Shaping an antibody against a Bacteroidota protein

A site built largely from loops poses a mixed chemical problem: exposed backbone needs hydrogen-bond partners, nonpolar side chains need cover, and scattered charges need counter-charges or water. An antibody Fv faced such a surface on a carboxypeptidase regulatory-like domain-containing protein from Bacteroidota.

Target sequence: MRKLILLITLISLLGTVQAQKQGIQGQVFWVSGDQMPILIPEKAITPQQGIVREVYIYNAATLKDATQQDGFFSEIQTTLVAKVLSSADGSFKVKLPEGKYSVFVKEDKGLFANLYDGNGCINCITVKPRKYSWITLAVDYQAAY

Starting antibody: VH: QVQLQESGPGLVKPSETLSLTCTVSGFFVILAHWHWVRQAPGKGLEWLGVIYQNGDTNYNTPFTSRLTISVDTSKNQFSLKLSSVTAADTAVYYCARHRSQYLDHWGQGTLVTVSS VL: EIVLTQSPDFQSVTPKEKVTITCRASQSDIYFLHWYQQKPDQSPKLLIKHNSNLLSGIPSRFSGSGSGTDFTLTINSLEAEDAATYYCQQNYNDIWTFGQGTKLEIK

The two are predicted to dock like this:
Amino acid sequence: MRKLILLITLISLLGTVQAQKQGIQGQVFWVSGDQMPILIPEKAITPQQGIVREVYIYNAATLKDATQQDGFFSEIQTTLVAKVLSSADGSFKVKLPEGKYSVFVKEDKGLFANLYDGNGCINCITVKPRKYSWITLAVDYQAAY
Amino acid sequence: QVQLQESGPGLVKPSETLSLTCTVSGFFVILAHWHWVRQAPGKGLEWLGVIYQNGDTNYNTPFTSRLTISVDTSKNQFSLKLSSVTAADTAVYYCARHRSQYLDHWGQGTLVTVSS
Amino acid sequence: EIVLTQSPDFQSVTPKEKVTITCRASQSDIYFLHWYQQKPDQSPKLLIKHNSNLLSGIPSRFSGSGSGTDFTLTINSLEAEDAATYYCQQNYNDIWTFGQGTKLEIK
Repeated sequence: MRKLILLITLISLLGTVQAQKQGIQGQVFWVSGDQMPILIPEKAITPQQGIVREVYIYNAATLKDATQQDGFFSEIQTTLVAKVLSSADGSFKVKLPEGKYSVFVKEDKGLFANLYDGNGCINCITVKPRKYSWITLAVDYQAAY
Repeated sequence: QVQLQESGPGLVKPSETLSLTCTVSGFFVILAHWHWVRQAPGKGLEWLGVIYQNGDTNYNTPFTSRLTISVDTSKNQFSLKLSSVTAADTAVYYCARHRSQYLDHWGQGTLVTVSS
Repeated sequence: EIVLTQSPDFQSVTPKEKVTITCRASQSDIYFLHWYQQKPDQSPKLLIKHNSNLLSGIPSRFSGSGSGTDFTLTINSLEAEDAATYYCQQNYNDIWTFGQGTKLEIK
């Protein structure tokens, strides 16, 4: 009896460790004015204006699933599955089941998104098994470009 | 201002690979999706394909076996390779930035001639 | 794939006239239709997005309308600088297609 209880406990512990490393990660950037990339030969190009914003994550939503005005969305018909606050450098990370999601940045005018795929899916990203999928969120409605 | 500039050889021999690069300035390549579109002399616009911000691609059906689009984030560039070219591939090639469901910024275009 | 058919293919026009260009989609499943202007020896320029929304800096003589399968670009009081080829575009199911183009020339 004691050895069976120990074995069951060990199997349960191993199971819980394997179930937990997938989701969305990324960075939120403020883009305004006439910004140009700085090309340094020895370094990758990185945005330098990461910002603190609330990031709202819904099950995949198309343009049929939401009310829009000028890139700001207000009535998303799919399920809200997560909210996360980005760090001072704009970074965020959230665990999610594998699946397809729409990612928004909370702004004064509503939920901002600026990229759609050809099926009308709004800021869509697929979470694959046992990895974090990357998304870059440019908040650029005041950009001069 | 975002600016896109195509570069590469203007003359390619039949059966070889056409290779072009789009250099992006005033905007980071990792912040958008990017397209290649071509225009044969005297003809209309033909969509070739897109590379998404996450590196995934989607190609127009006639080109799926010959087309490769790739990105180099360190140079802020994306590229086109079209293999096994013929005279029918002679065209002006444009790179373009994807916003929403349209292309809001285009390069100036580069003529590629396929000739023996 | 959705085929976009423009009409007319070519039109010779007089300044100050009202010009209408049509674009017909083979299916009604498209979300939005967009219009581009291509002047001679230039790259295309986005003119109208989302059926009817004029881009900043585009003259108010341009307008777009339509829904479903039938879309129209209108130029009220044509100017000489409007001589160009015009293209409509859609991307349903992530397959991007352009109309064959409508060329406008000044008489």

All structures and binding effects below were predicted by computation, not observed in experiments. Residues are numbered sequentially along each chain, rather than by an antibody convention. Each design was compared with the parent sequence, meaning the best one up to that point.

1. Heavy H105S/light D94H replaced a histidine that grazed target Tyr145 and an aspartate that lay against target Gly118, hydrogen-bonding to its backbone. The pair pushed predicted binding downward. No reliable pose emerged, so disruption of the Gly118 bonds was only a possible cause.

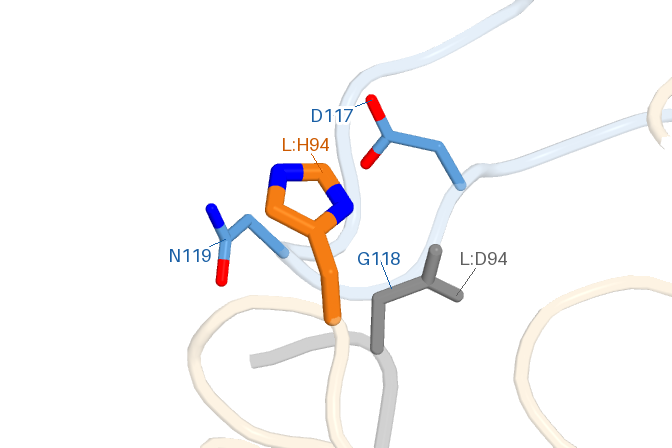
Light D94H beside target Asp117, Gly118 and Asn119, with the old side chain gray, the new one orange and the target residues blue. In every panel, a dashed line is a polar contact in that particular model; the text goes by what most predictions agree on, which may be fewer bonds.

2. Light F32Y added a hydroxyl to a ring that rested on target Leu63. All told, the variant was predicted to bind far more strongly, and it became the parent sequence. Tyr32 only brushed Leu63, but heavy Tyr52 reached target Asp117, while heavy Arg99 gained packing on target Leu115 and a backbone hydrogen bond with Tyr116. A few other contacts lapsed, and the benefit may have come indirectly, through better seating of the heavy loops.

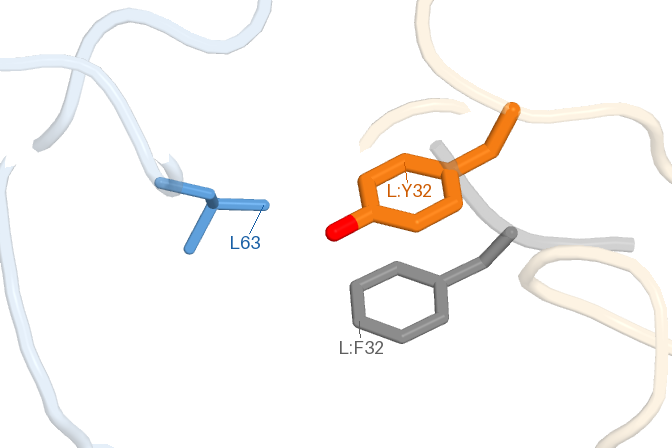
Light F32Y beside target Leu63.

3. Heavy N58T/H98Q changed an asparagine with no lasting target contact and a histidine that bonded to the backbone of target Tyr116 and touched Asp117. When binding was modelled, the pair hurt it badly. The complex could not be placed with confidence, leaving both the cause and the responsible edit unknown.

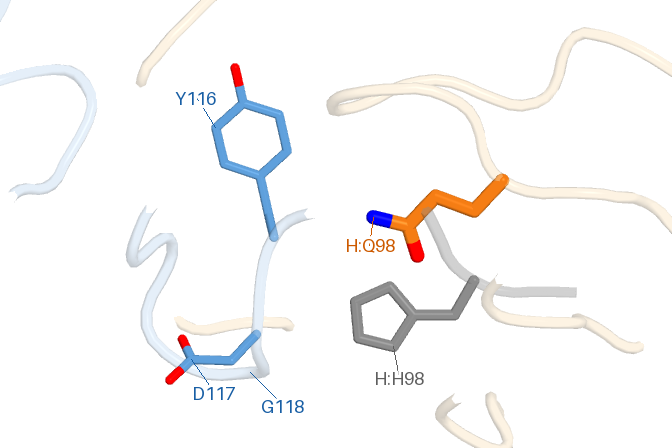
Heavy H98Q near target Tyr116, Asp117 and Gly118.

4. Heavy D56G/R97T removed an aspartate salt-bridged to target Lys128 and an arginine that skimmed target Tyr145. After these edits, the antibody showed a loss in computed affinity relative to the parent sequence. Neither new residue held a steady contact. The missing salt bridge was a plausible cause, although Arg97 may also have supported its own loop.

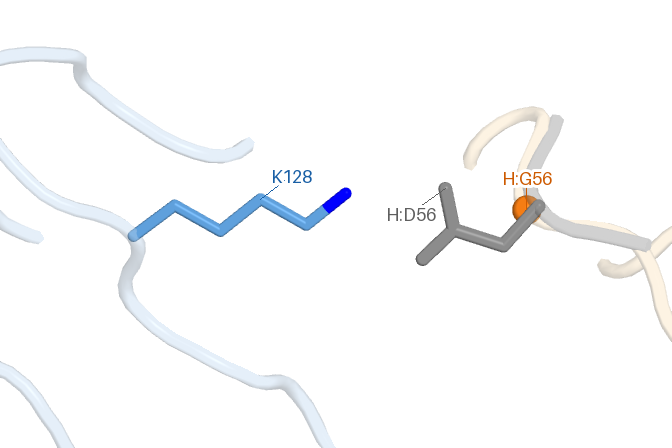
Heavy D56G beside target Lys128.

5. Heavy S100G removed a small side chain that lay against target Tyr116. Modelled against the target, this design lost affinity. Gly100 formed backbone hydrogen bonds with target Asn114 and Tyr116, but the antibody shifted and heavy Arg99 lost its hold on target Leu115 and Tyr116. Glycine's flexibility may have cost more than the new bonds repaid.

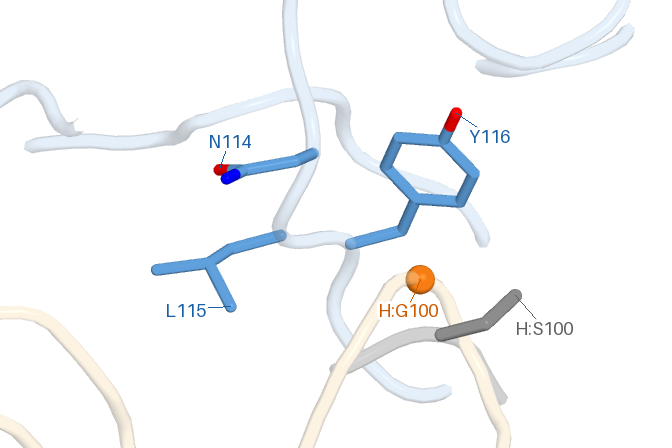
Heavy S100G near target Asn114, Leu115 and Tyr116.

6. Heavy F28Y/H33S altered a ring packed against target Pro37 and Ile45 and a histidine in faint contact with target Leu115 and Tyr116. In essence, the edits moved predicted binding downward. Tyr28 spread over more surface and bonded to the backbone of target Met36, whereas Ser33 kept no contact. The pose moved and heavy Tyr52, His98 and Arg99 lost interactions, which perhaps outweighed the tyrosine's gains.

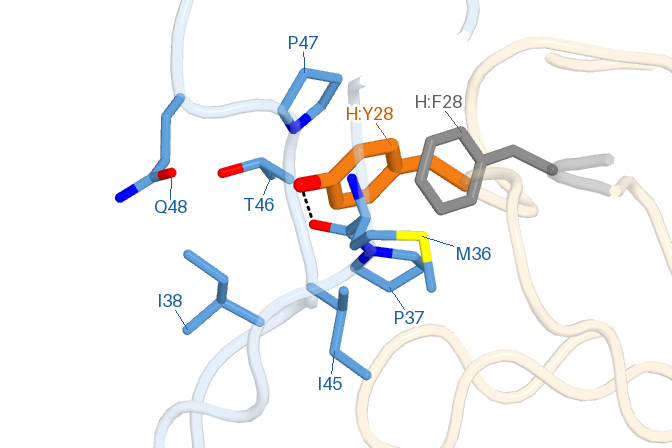
Heavy F28Y among target residues including Met36, Pro37, Ile45 and Pro47.

7. Heavy R99G removed an arginine that formed a salt bridge with target Asp140, covered Leu115 and shared a backbone hydrogen bond with Tyr116. Overall, the variant was expected to bind far more weakly. In a shifted pose, Gly99 scarcely reached target Asn114 and Leu115. Glycine offers neither charge nor a long aliphatic stem, which probably explained the drop.

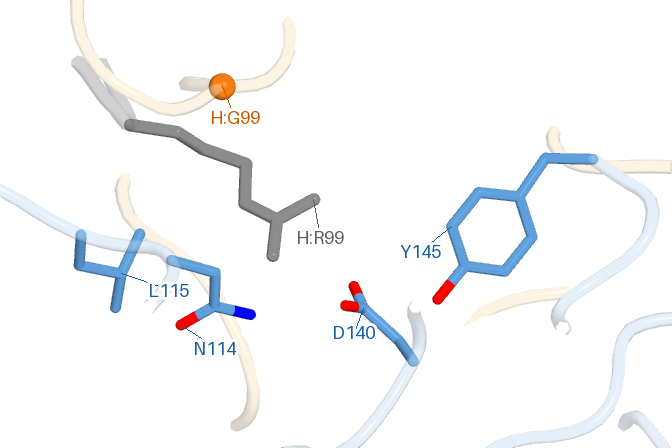
Heavy R99G with target Asn114, Leu115, Asp140 and Tyr145.

8. Heavy D56A/light N91R replaced the salt-bridge partner of target Lys128 and an asparagine nestled against target Gly118 and bonded to its backbone. Evaluated by computation, the pair hurt binding severely. No dependable pose was found. A lost ion pair and crowding by the long arginine could both have contributed.

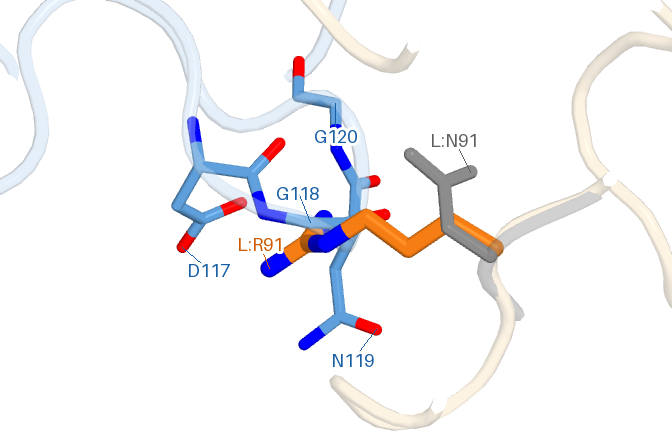
Light N91R, laid onto the earlier design's pose, near target Asp117 through Gly120.

9. Heavy F28L/light Y92K exchanged the ring on target Pro37 and Ile45 and a tyrosine that grazed target Asn119. After these edits, the antibody showed a gain in predicted affinity and became the parent sequence. Leu28 met target Phe29, while Lys92 only skirted target Gly118 and Asn119. The pose shifted, bringing heavy Ile30 and Leu31 onto Phe29 too, although heavy Arg99 left target Leu115 and Tyr116. The nonpolar cluster may have supplied the gain, but neither edit was tested alone.

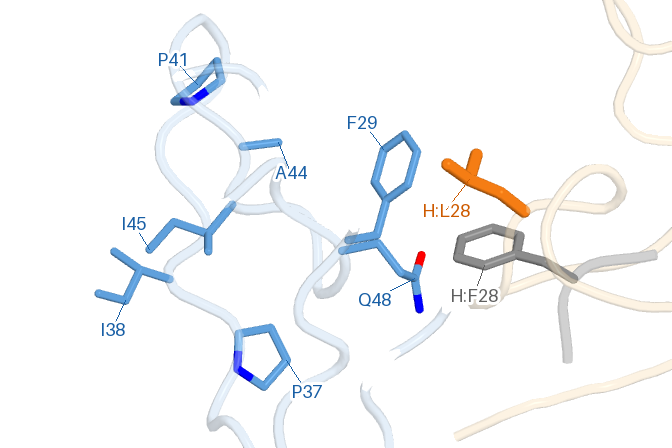
Heavy F28L among target residues including Phe29, Pro37 and Ile45.

10. Heavy H33D replaced a histidine that now packed against target Leu115. Assessed against the target, the design lost predicted affinity. Asp33 hardly reached the leucine, and a short, charged side chain was probably a poor partner for that nonpolar surface.

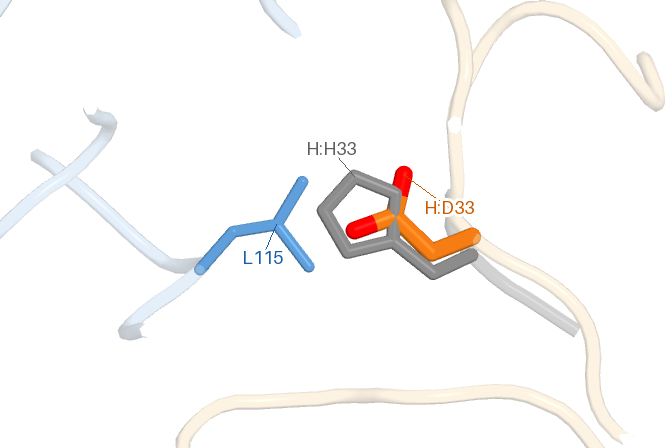
Heavy H33D beside target Leu115.

11. Heavy G26A/H98A changed a glycine whose backbone bonded to target Gln48 and the histidine bonded to the backbone of target Tyr116. The pair pushed predicted binding upward and was carried forward. Ala26 brushed target Met36, and Ala98 made no stable contact. The antibody resettled, with heavy Leu28 on target Pro37, heavy Gln53 on target Leu115 and heavy Asp56 paired with target Lys128. The gain seemed to come from this repositioning, since the alanines touched so little.

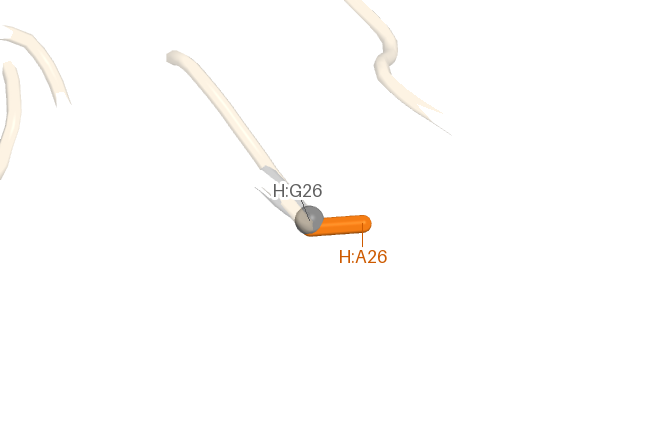
Heavy G26A, with the old antibody laid onto the new pose and no target residue close enough to draw.

12. Heavy F27R/light Y31A removed two aromatic rings, the first on target Met36 and Tyr145, the second on target Lys64 and Asn119. All told, the variant was predicted to bind more weakly. In an altered pose, Arg27 made a backbone hydrogen bond with target Gln35, and Ala31 just reached Lys64. Lost ring packing at either position could have been responsible.

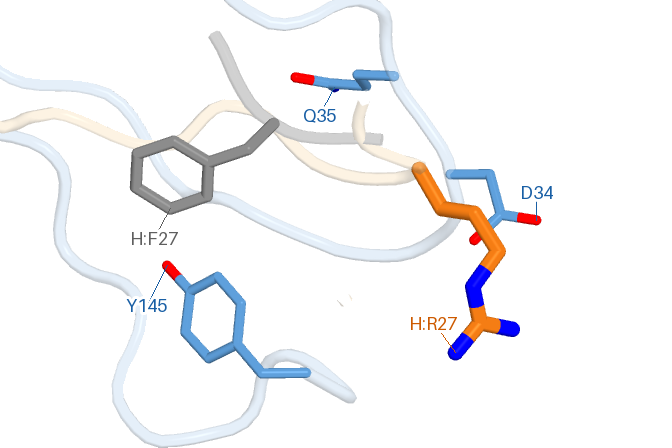
Heavy F27R near target Asp34, Gln35 and Tyr145, with the old antibody laid onto the new pose.

13. Heavy H33M/light N91S replaced a histidine lightly touching target Leu115 and Tyr116 and the asparagine against target Gly118. When binding was computed, the pair hurt it. Met33 settled on Leu115, but Ser91 kept little contact with Gly118, and a shift in pose cost heavy Gln53 its bond to the backbone of target Thr136. These losses may have outweighed the methionine's packing.

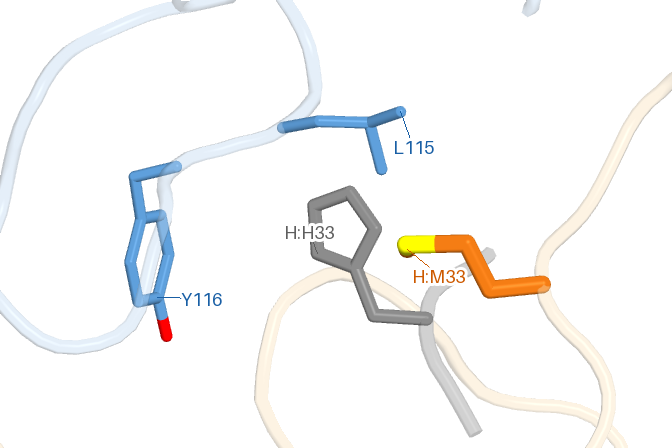
Heavy H33M beside target Leu115 and Tyr116.

14. Heavy Q101Y replaced a glutamine that bonded to the backbone of target Gly118 and lay across Gly118 and Gly120. After the edit, expected affinity fell below that of the parent sequence. Tyr101 contacted target Leu63, Tyr116 and Gly120 but lacked the hydrogen bond, and light Tyr31 left target Asn119. The exposed backbone apparently suited a slender amide better than a ring.

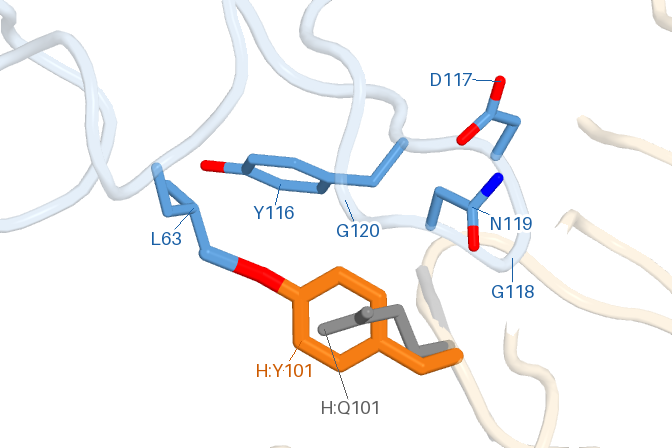
Heavy Q101Y with target Leu63 and Tyr116 through Gly120.

15. Heavy F27W/light N91D enlarged the ring on target Met36 and Tyr145 and put a charge on the residue against target Gly118. Modelled with the target, this design showed a large loss in affinity. Trp27 kept only Tyr145, while Asp91 stayed on Gly118 and light Trp96 left it. These modest changes did not explain so large a fall, though partly burying a carboxylate may have been costly.

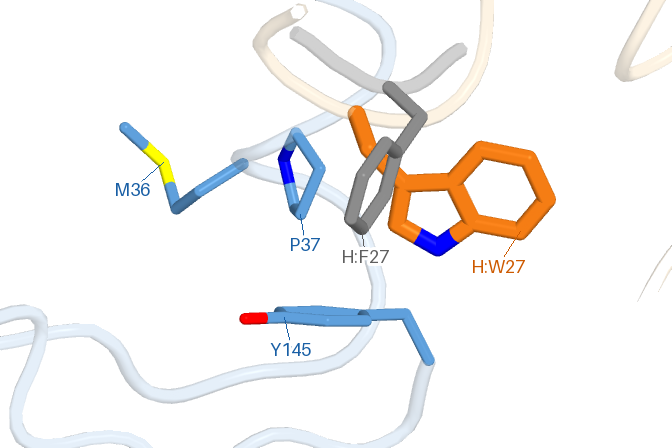
Heavy F27W near target Met36, Pro37 and Tyr145.

The best overall was design 11, which carried heavy G26A/F28L/H98A and light F32Y/Y92K. It was predicted to bind far more strongly than the starting antibody, through a confidently modelled interface.

Final antibody: VH: QVQLQESGPGLVKPSETLSLTCTVSAFLVILAHWHWVRQAPGKGLEWLGVIYQNGDTNYNTPFTSRLTISVDTSKNQFSLKLSSVTAADTAVYYCARARSQYLDHWGQGTLVTVSS VL: EIVLTQSPDFQSVTPKEKVTITCRASQSDIYYLHWYQQKPDQSPKLLIKHNSNLLSGIPSRFSGSGSGTDFTLTINSLEAEDAATYYCQQNKNDIWTFGQGTKLEIK

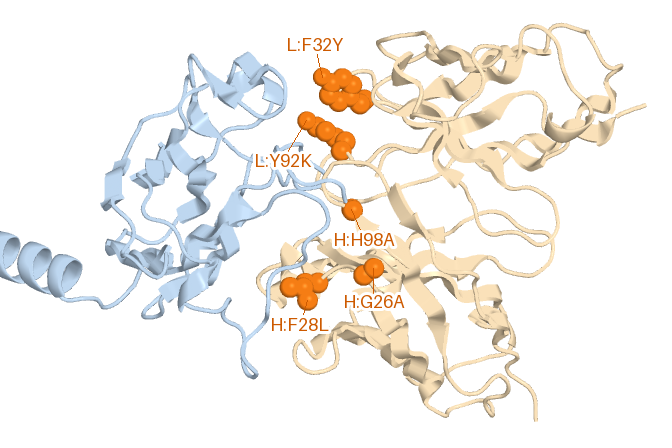
The whole final complex, with the target pale blue, the antibody pale orange and side chains that differ from the start as orange spheres.

The predictions favored an antibody that followed the target loop from Leu115 to Gly120 closely. Amides suited the surroundings of target Gly118, clearly at heavy Gln101 and, on the evidence of paired edits, at light Asn91. Heavy position 99 called for a long, positive side chain to reach target Asp140, and heavy position 56 probably for an acid facing target Lys128. Heavy Phe27, Leu28 and Leu31 covered the nonpolar patch of target Phe29, Met36, Pro37 and Tyr145, while light Tyr31 lay on target Lys64 and Asn119. Tyrosine was strongly preferred to phenylalanine at light position 32, whereas the other retained edits were supported only as pairs.

The predictions disfavored glycine at heavy 99 or 100, aspartate at heavy 33 and tyrosine at heavy 101, as well as every combination that replaced heavy Phe27, His33 or Asp56, or light Asn91. Extra contacts at an edited residue were a poor guide, since an edit often changed how the rest of the antibody sat.